Side chains at the interface of a minibinder and a PX domain

How can a small helical protein cover exposed aromatic side chains while satisfying the charges and backbone groups around them? That was the problem posed by this site on the PX domain of mouse SH3 and PX domain-containing protein 2A.

The target: YCVQDATVVDVEKRRSPSKHYVYIINVTWSDSTSQTIYRRYSKFFDLQMQLLDKFPIEGGQKDPKQRIIPFLPGKILFRRSHIRDVAVKRLKPIDEYCRALVRLPPHISQCDEVFRFFEARPEDV

The starting 74-residue minibinder: SLAEELAAAVAEAKANPSDEAMEKVMLLFRKLQRSGDESGESLEAMIEGARFFFGEFDEEPVEKLEKKKKKLNQ

This is the structural model for those sequences.
């Protein structure tokens, strides 16, 4: 089975072992089961690097016109948004990234790296 | 050097923010990280790149690099 839907519904600040944010992600699987998972930004960074390594053509590294893998949002891009609701502005880019990933062609959206990223882990319980 | 390229990419991304500029910083950071170069120049460039990319969202990557730099100076 594979990820059918992934939505980022909230963000939570954590202080241990160091200060970081965790994104709260609702994942629906192709068998209609669903889970809530928690992922810090460095995990998104790792996933993005793994995808660009595995899919250089779809990452636009040979020809930018062939890129279909979404760009990972960065901190500095949040500053340029018109901030009227900070919580929404902090969630929307990451939510769009997750939604775009799961809608990619199956050879990307169903690859092991995407599966493992969205798979619930002991620390999510 | 990869350290100089990363520093230049960070400066460019700060001056002209874009998805492409941010990803260039990210790719150069990973490339320098994978090179295994832990010289003072490389650690400094990686710290600046990590601060730029991770910022307040995730402090651990920056803290790990700053710790490595302190050990180098001992």
């Amino acid at each position: 089975y594979c990820v059918q839907d992934a939505t980022v519904v909230d963000v939570e600040k954590r202080r241990s072992p160091s200060k970081h944010y965790v994104y709260i992600i609702n994942v629906t699987w192709s068998d209609s089961t669903s889970q809530t998972i928690y992922r810090r930004y460095s995990k998104f960074f790792d996933l993005q690097m793994q995808l660009l390594d595995k899919f250089p053509i779809e990452g636009g590294q040979k020809d930018p016109k062939q890129r279909i893998i979404p760009f990972l949002p960065g901190k500095i891009l949040f500053r340029r948004s018109h901030i009227r609701d900070v919580a929404v502005k902090r969630l929307k880019p990451i939510d769009e990234y997750c939604r775009a990933l799961v809608r990619l062609p199956p050879h990307i959206s169903q690859c092991d790296e995407v599966f493992r990223f969205f798979e619930a882990r002991p620390e999510d319980v | 050097s990869l350290a100089e390229e990363l520093a230049a990419a960070v400066a460019e991304a700060k001056a002209n923010p874009s998805d492409e500029a941010m990803e260039k910083v990210m790719l150069l950071f990973r490339k320098l990280q994978r090179s295994g170069d832990e010289s003072g120049e490389s650690l400094e460039a990686m710290i600046e790149g990590a601060r730029f990319f991770f910022g307040e969202f995730d402090e651990e990557p920056v803290e790990k690099l700053e710790k490595k730099k302190k050990k180098l100076n001992q």

Nothing here was measured: structures were predicted, and every effect on binding was judged from a model's scoring of the interface.

Initially, binder M26, F29, F53 and F54 gathered around target F45. Binder F57 and E59 made backbone hydrogen bonds to target Y21 and K19, and salt bridges reached target R40, D53 and R67. Each design modified the best binder so far, called the working design.

1. P17D, F53L and E60W together left the score about level with the start. Binder L53 only grazed target F45, and W60 gave up the salt bridge to target R40. Meanwhile, binder D17 reached target F78 and binder E23 hydrogen-bonded to target Q61, so gains may have offset losses. The start remained the working design.

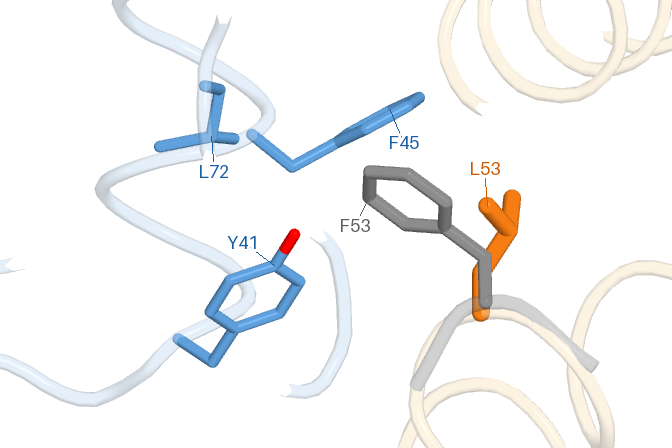
F53L beside target Y41, F45 and L72, with the old side chain gray, the new one orange and target residues blue. Dashes in these pictures mark polar contacts in a single prediction; some don't hold up in repeat predictions, and the text doesn't count them.

2. M26Y, R30K and E63L were strongly disfavored by the calculation and dropped. Binder Y26 added a hydrogen bond to target Y41, but the shorter K30 lost arginine's salt bridge to target D53. Binder L27 and F29 also came away from target M49 and F45, suggesting that helix 2 sat less snugly.

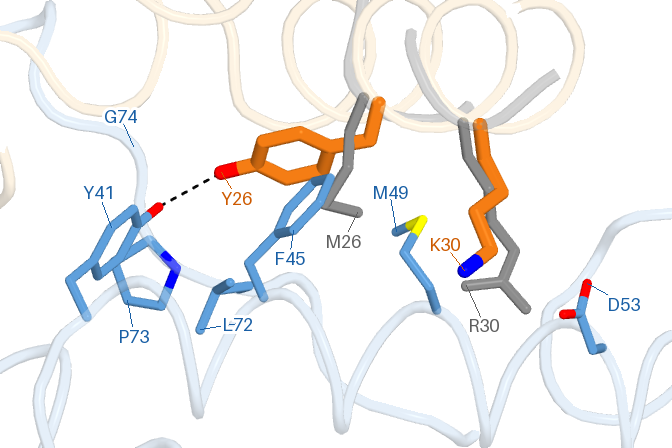
M26Y and R30K near target Y41, F45, M49 and D53.

3. F57D alone was computed to be roughly neutral and was not kept. Aspartate preserved the backbone hydrogen bond to target Y21, exchanging aromatic packing for a hydrogen bond to target Y23 and salt bridges to target K75 and R90. This region apparently accommodated either chemistry.

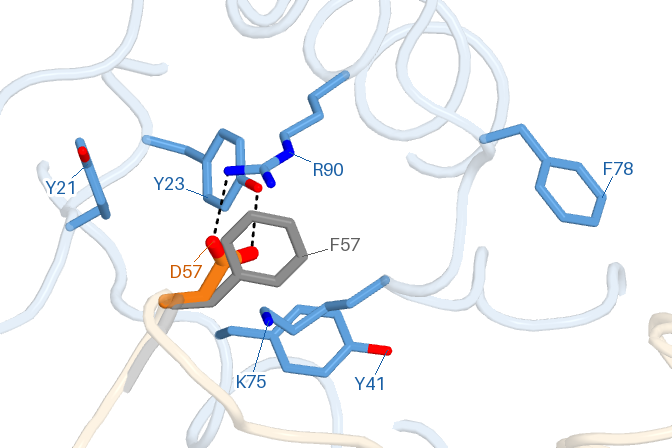
F57D among target Y21, Y23, Y41, K75 and R90.

4. A13V was far inferior by the score and was discarded. The alanine, in helix 1, had no steady target contact, yet with valine the binder could not be placed reliably. Contacts did not explain this; the branched side chain may have disturbed the binder's fold.

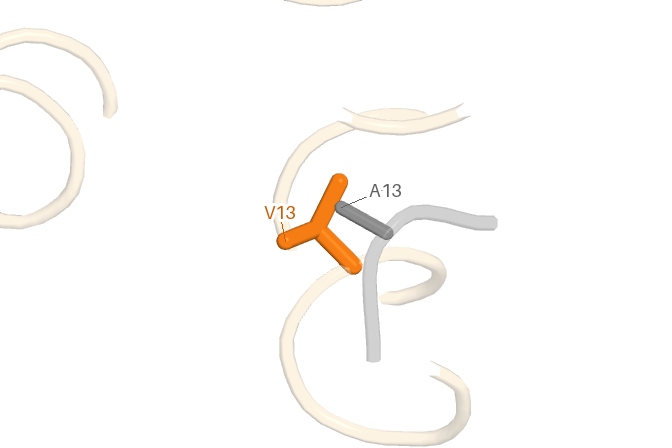
A13V, with the old binder laid onto the new pose and no target residue close enough to draw.

5. K14E, D19P and F57I were favored by the calculation and became the working design. Binder I57 kept the backbone bond to target Y21 and packed against target Y23 in place of K75, plausibly a good fit among the tyrosines. Binder P19 touched target F71 as aspartate had, while binder E14 made no steady contact. No single mutation could be credited.

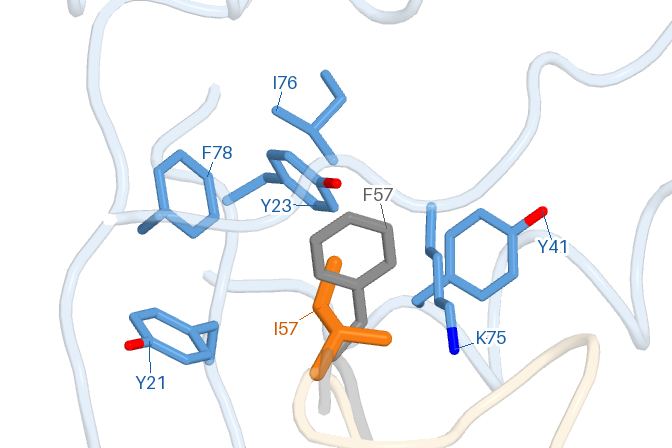
F57I beside target Y21, Y23, Y41 and K75.

6. With F52L, the score hardly moved, and the working design stood. Leucine in helix 3 found hydrophobic contact with target I76. Perhaps cancelling that, binder R30 lost its salt bridge to target D53, and binder E59 its backbone bond to target K19.

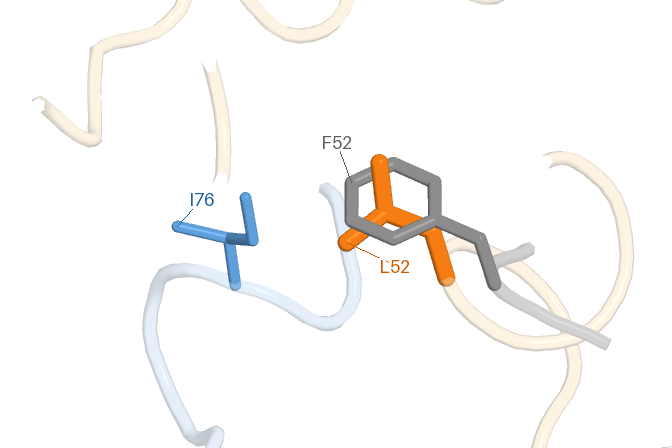
F52L next to target I76.

7. F29V, E56W and E63Y were computed to be highly unfavorable and were set aside. Binder F29 had rested on target F45, whereas both glutamates had only brushed the target. Shrinking that ring or adding bulk elsewhere could have been responsible, but the new pose was too uncertain to tell.

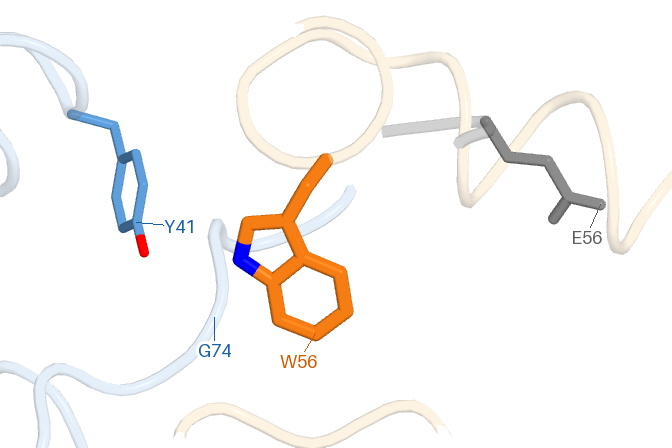
E56W near target Y41 and G74, with the old binder laid onto the new pose.

8. The calculation was indifferent to L27I, which was not retained. Isoleucine in helix 2 settled against target M49 and L52, where leucine had made only glancing contacts. Elsewhere, binder I57 traded packing on target Y21 for target V86, so contacts seemed mainly redistributed.

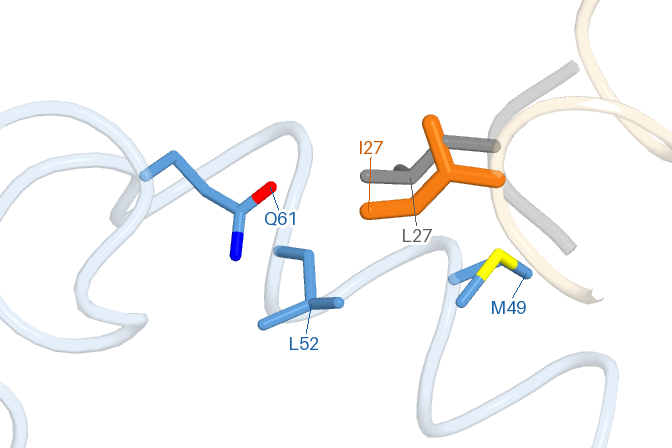
L27I beside target M49, L52 and Q61.

9. A21L, E23D and I57D scored about even with the working design, which stayed. The shorter binder D23 held the salt bridge to target R67 but lost the hydrogen bond to target Q61. Binder D57 hydrogen-bonded to the backbone of target V86 and A87, possibly offset by repulsion from target D85. Binder L21 made no steady contact.

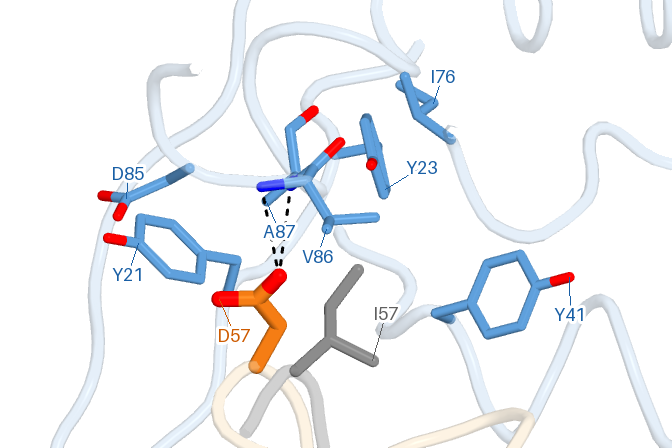
I57D near target Y21, D85, V86 and A87.

10. E23D and I57D, now with P61E, were heavily disfavored by the calculation and abandoned. No dependable pose emerged. Binder P61 had barely met target S42, but its rigid ring may have organized the beginning of helix 4. Tolerance of both aspartates in the previous design pointed toward P61E, although A21L was also absent here.

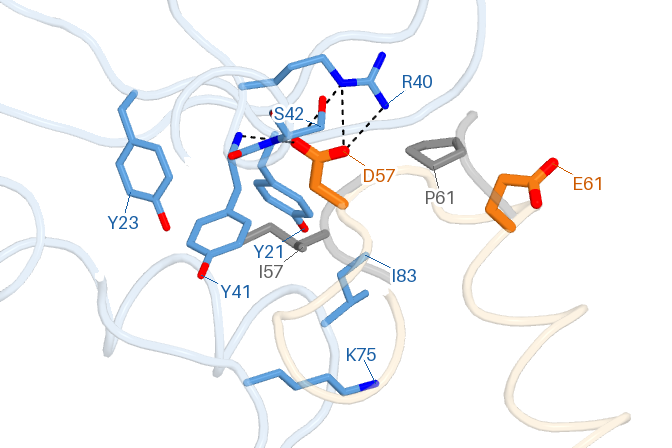
I57D and P61E with target Y21, R40, Y41 and S42.

11. R34K, F52L and F53I were superior by the score, and all were carried forward. Binder I53 maintained contact with target F45, while binder L52 and M22 engaged target I76. Binder K34 lost the salt bridge to target D53. Added hydrophobic packing may have outweighed that loss, though F52L alone had been neutral.

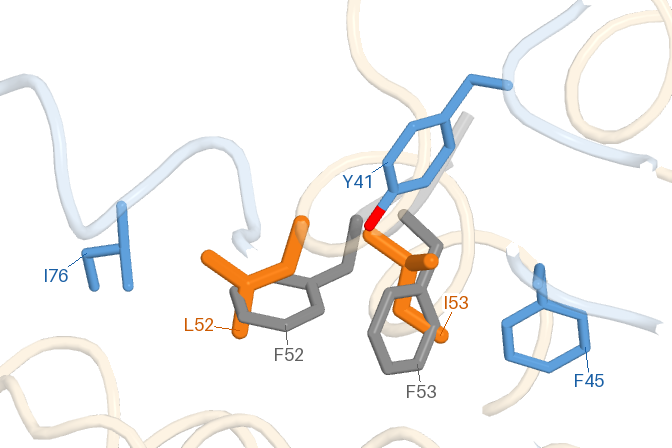
F53I and F52L beside target Y41, F45 and I76.

12. M26F, G55S and E59W proved far inferior by the score and were not adopted. Binder M26 had lain against target F45 and M49, and binder E59 against target K19. A rigid ring replacing methionine, a less flexible loop or a bulky tryptophan might each have interfered; without a trustworthy pose, the cause stayed open.

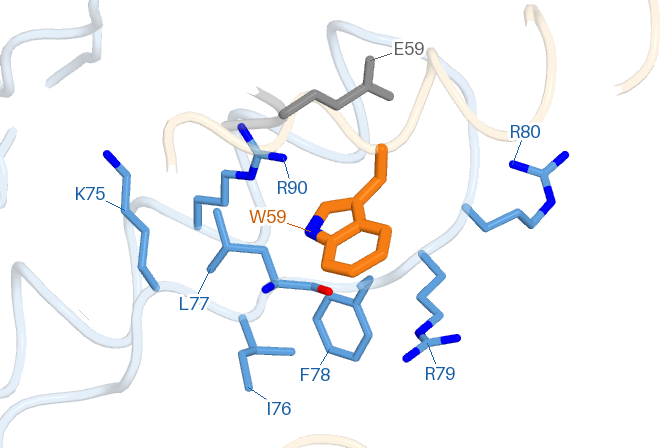
E59W near target K75, I76, F78 and R79, with the old binder laid onto the new pose.

13. E14K, F29Y and L52F were neither favored nor disfavored, leaving the working design unchanged. Binder Y29 packed against target F45 much as phenylalanine had. Binder F52 exchanged contact with target I76 for a backbone hydrogen bond to target K75, and binder E56 gained a salt bridge to target R79, perhaps compensating.

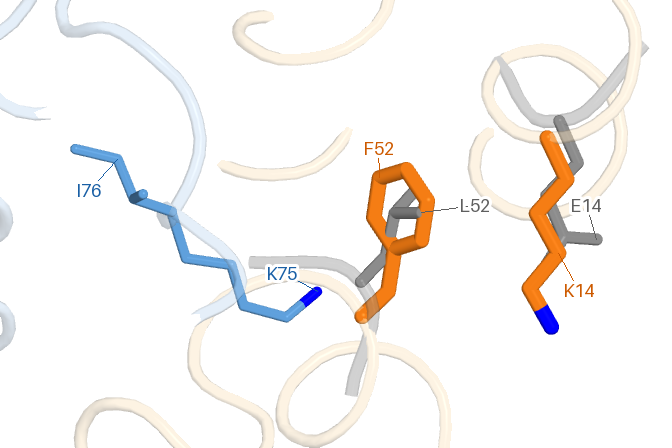
L52F and E14K with target K75 and I76.

14. E14K, I57Q and L72A were computed to make little difference and were left behind. Binder Q57 retained the backbone bond to target Y21, and its amide hydrogen-bonded to target Y23 and the backbone of target I76. Again, polar bonds seemed able to stand in for hydrophobic packing here. Binder K14 and A72 had no steady target contact.

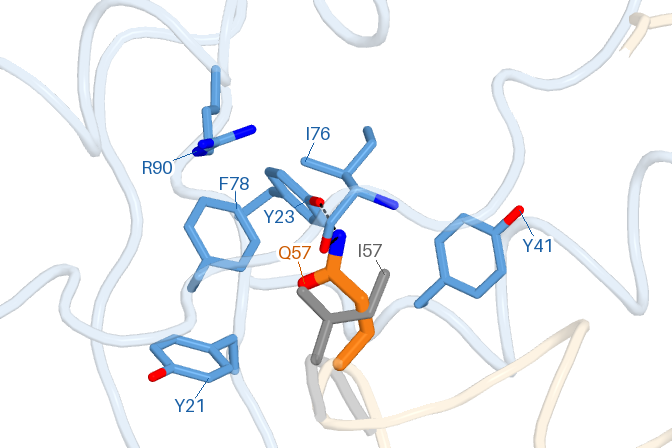
I57Q among target Y21, Y23, Y41, I76 and F78.

15. K69Y was slightly favored by the calculation and joined the working design. Neither side chain at this helix 4 position steadily touched the target, so the effect was presumably indirect. Binder E56 gained packing on target V86, and binder I57 on target Y23 and A87, while binder M22 left target G74 and I76.

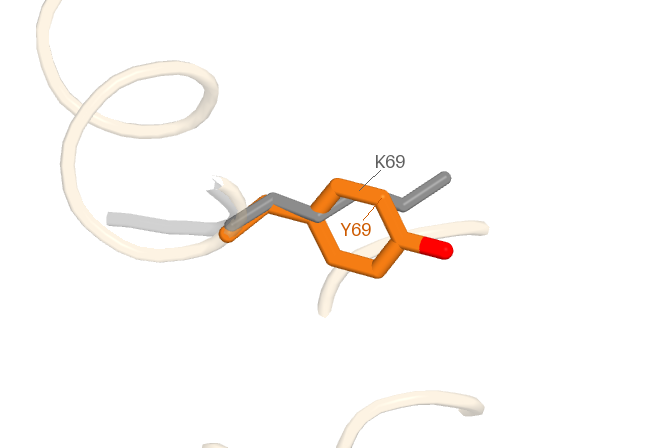
K69Y, with no target residue close enough to draw.

16. P19M, L52E and E63L were about equivalent to the working design by the score and were not kept. Binder M19 extended to target L77, and binder E52 formed a salt bridge with target K75. In apparent exchange, binder L63 could not hydrogen-bond to target S18, and binder E23 lost its bond to target Q61.

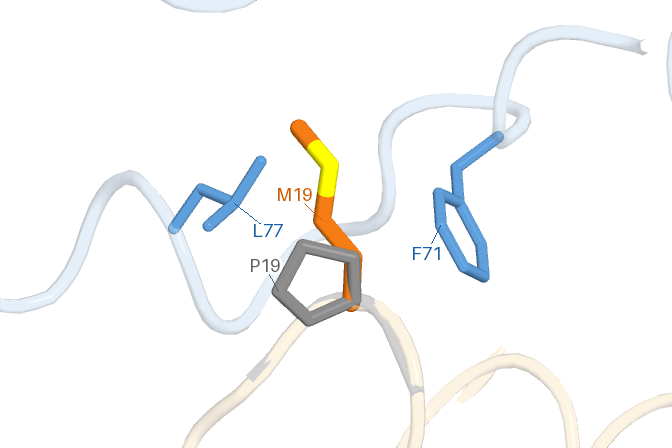
P19M beside target F71 and L77.

The best overall was design 15, carrying K14E, D19P, R34K, F52L, F53I, F57I and K69Y. It was far superior to the start by the score, with a confidently predicted interface.

Its sequence: SLAEELAAAVAEAEANPSPEAMEKVMLLFRKLQKSGDESGESLEAMIEGARLIFGEIDEEPVEKLEKKYKKLNQ

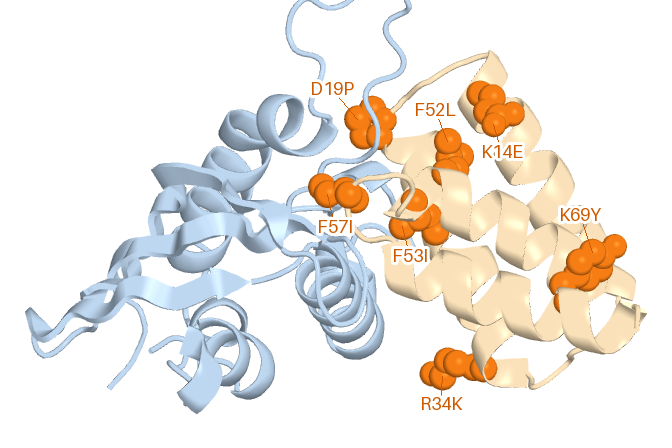
The final complex, with the target pale blue, the binder pale orange and side chains differing from the start as orange spheres.

What, then, did this target want? The predictions favored hydrophobic cover for target F45 and M49, supplied by binder M26, L27, F29, I53 and F54, with P19 against target F71. Aliphatic residues at binder positions 52 and 53 did well in combination with K34. Around that patch, the favored designs kept acidic groups: binder E23 facing target R67, and binder D58 and E60 facing target R40. Binder positions 57 and 59 supplied backbone hydrogen bonds to target Y21 and K19. Isoleucine occupied 57 in the best design, but polar replacements that found partners were tolerated.

The predictions argued against valine at binder position 13 and, less certainly because the mutations came in groups, against aromatic rings at 26, a small side chain at 29, tryptophan at 56 or 59, and losing proline at 61.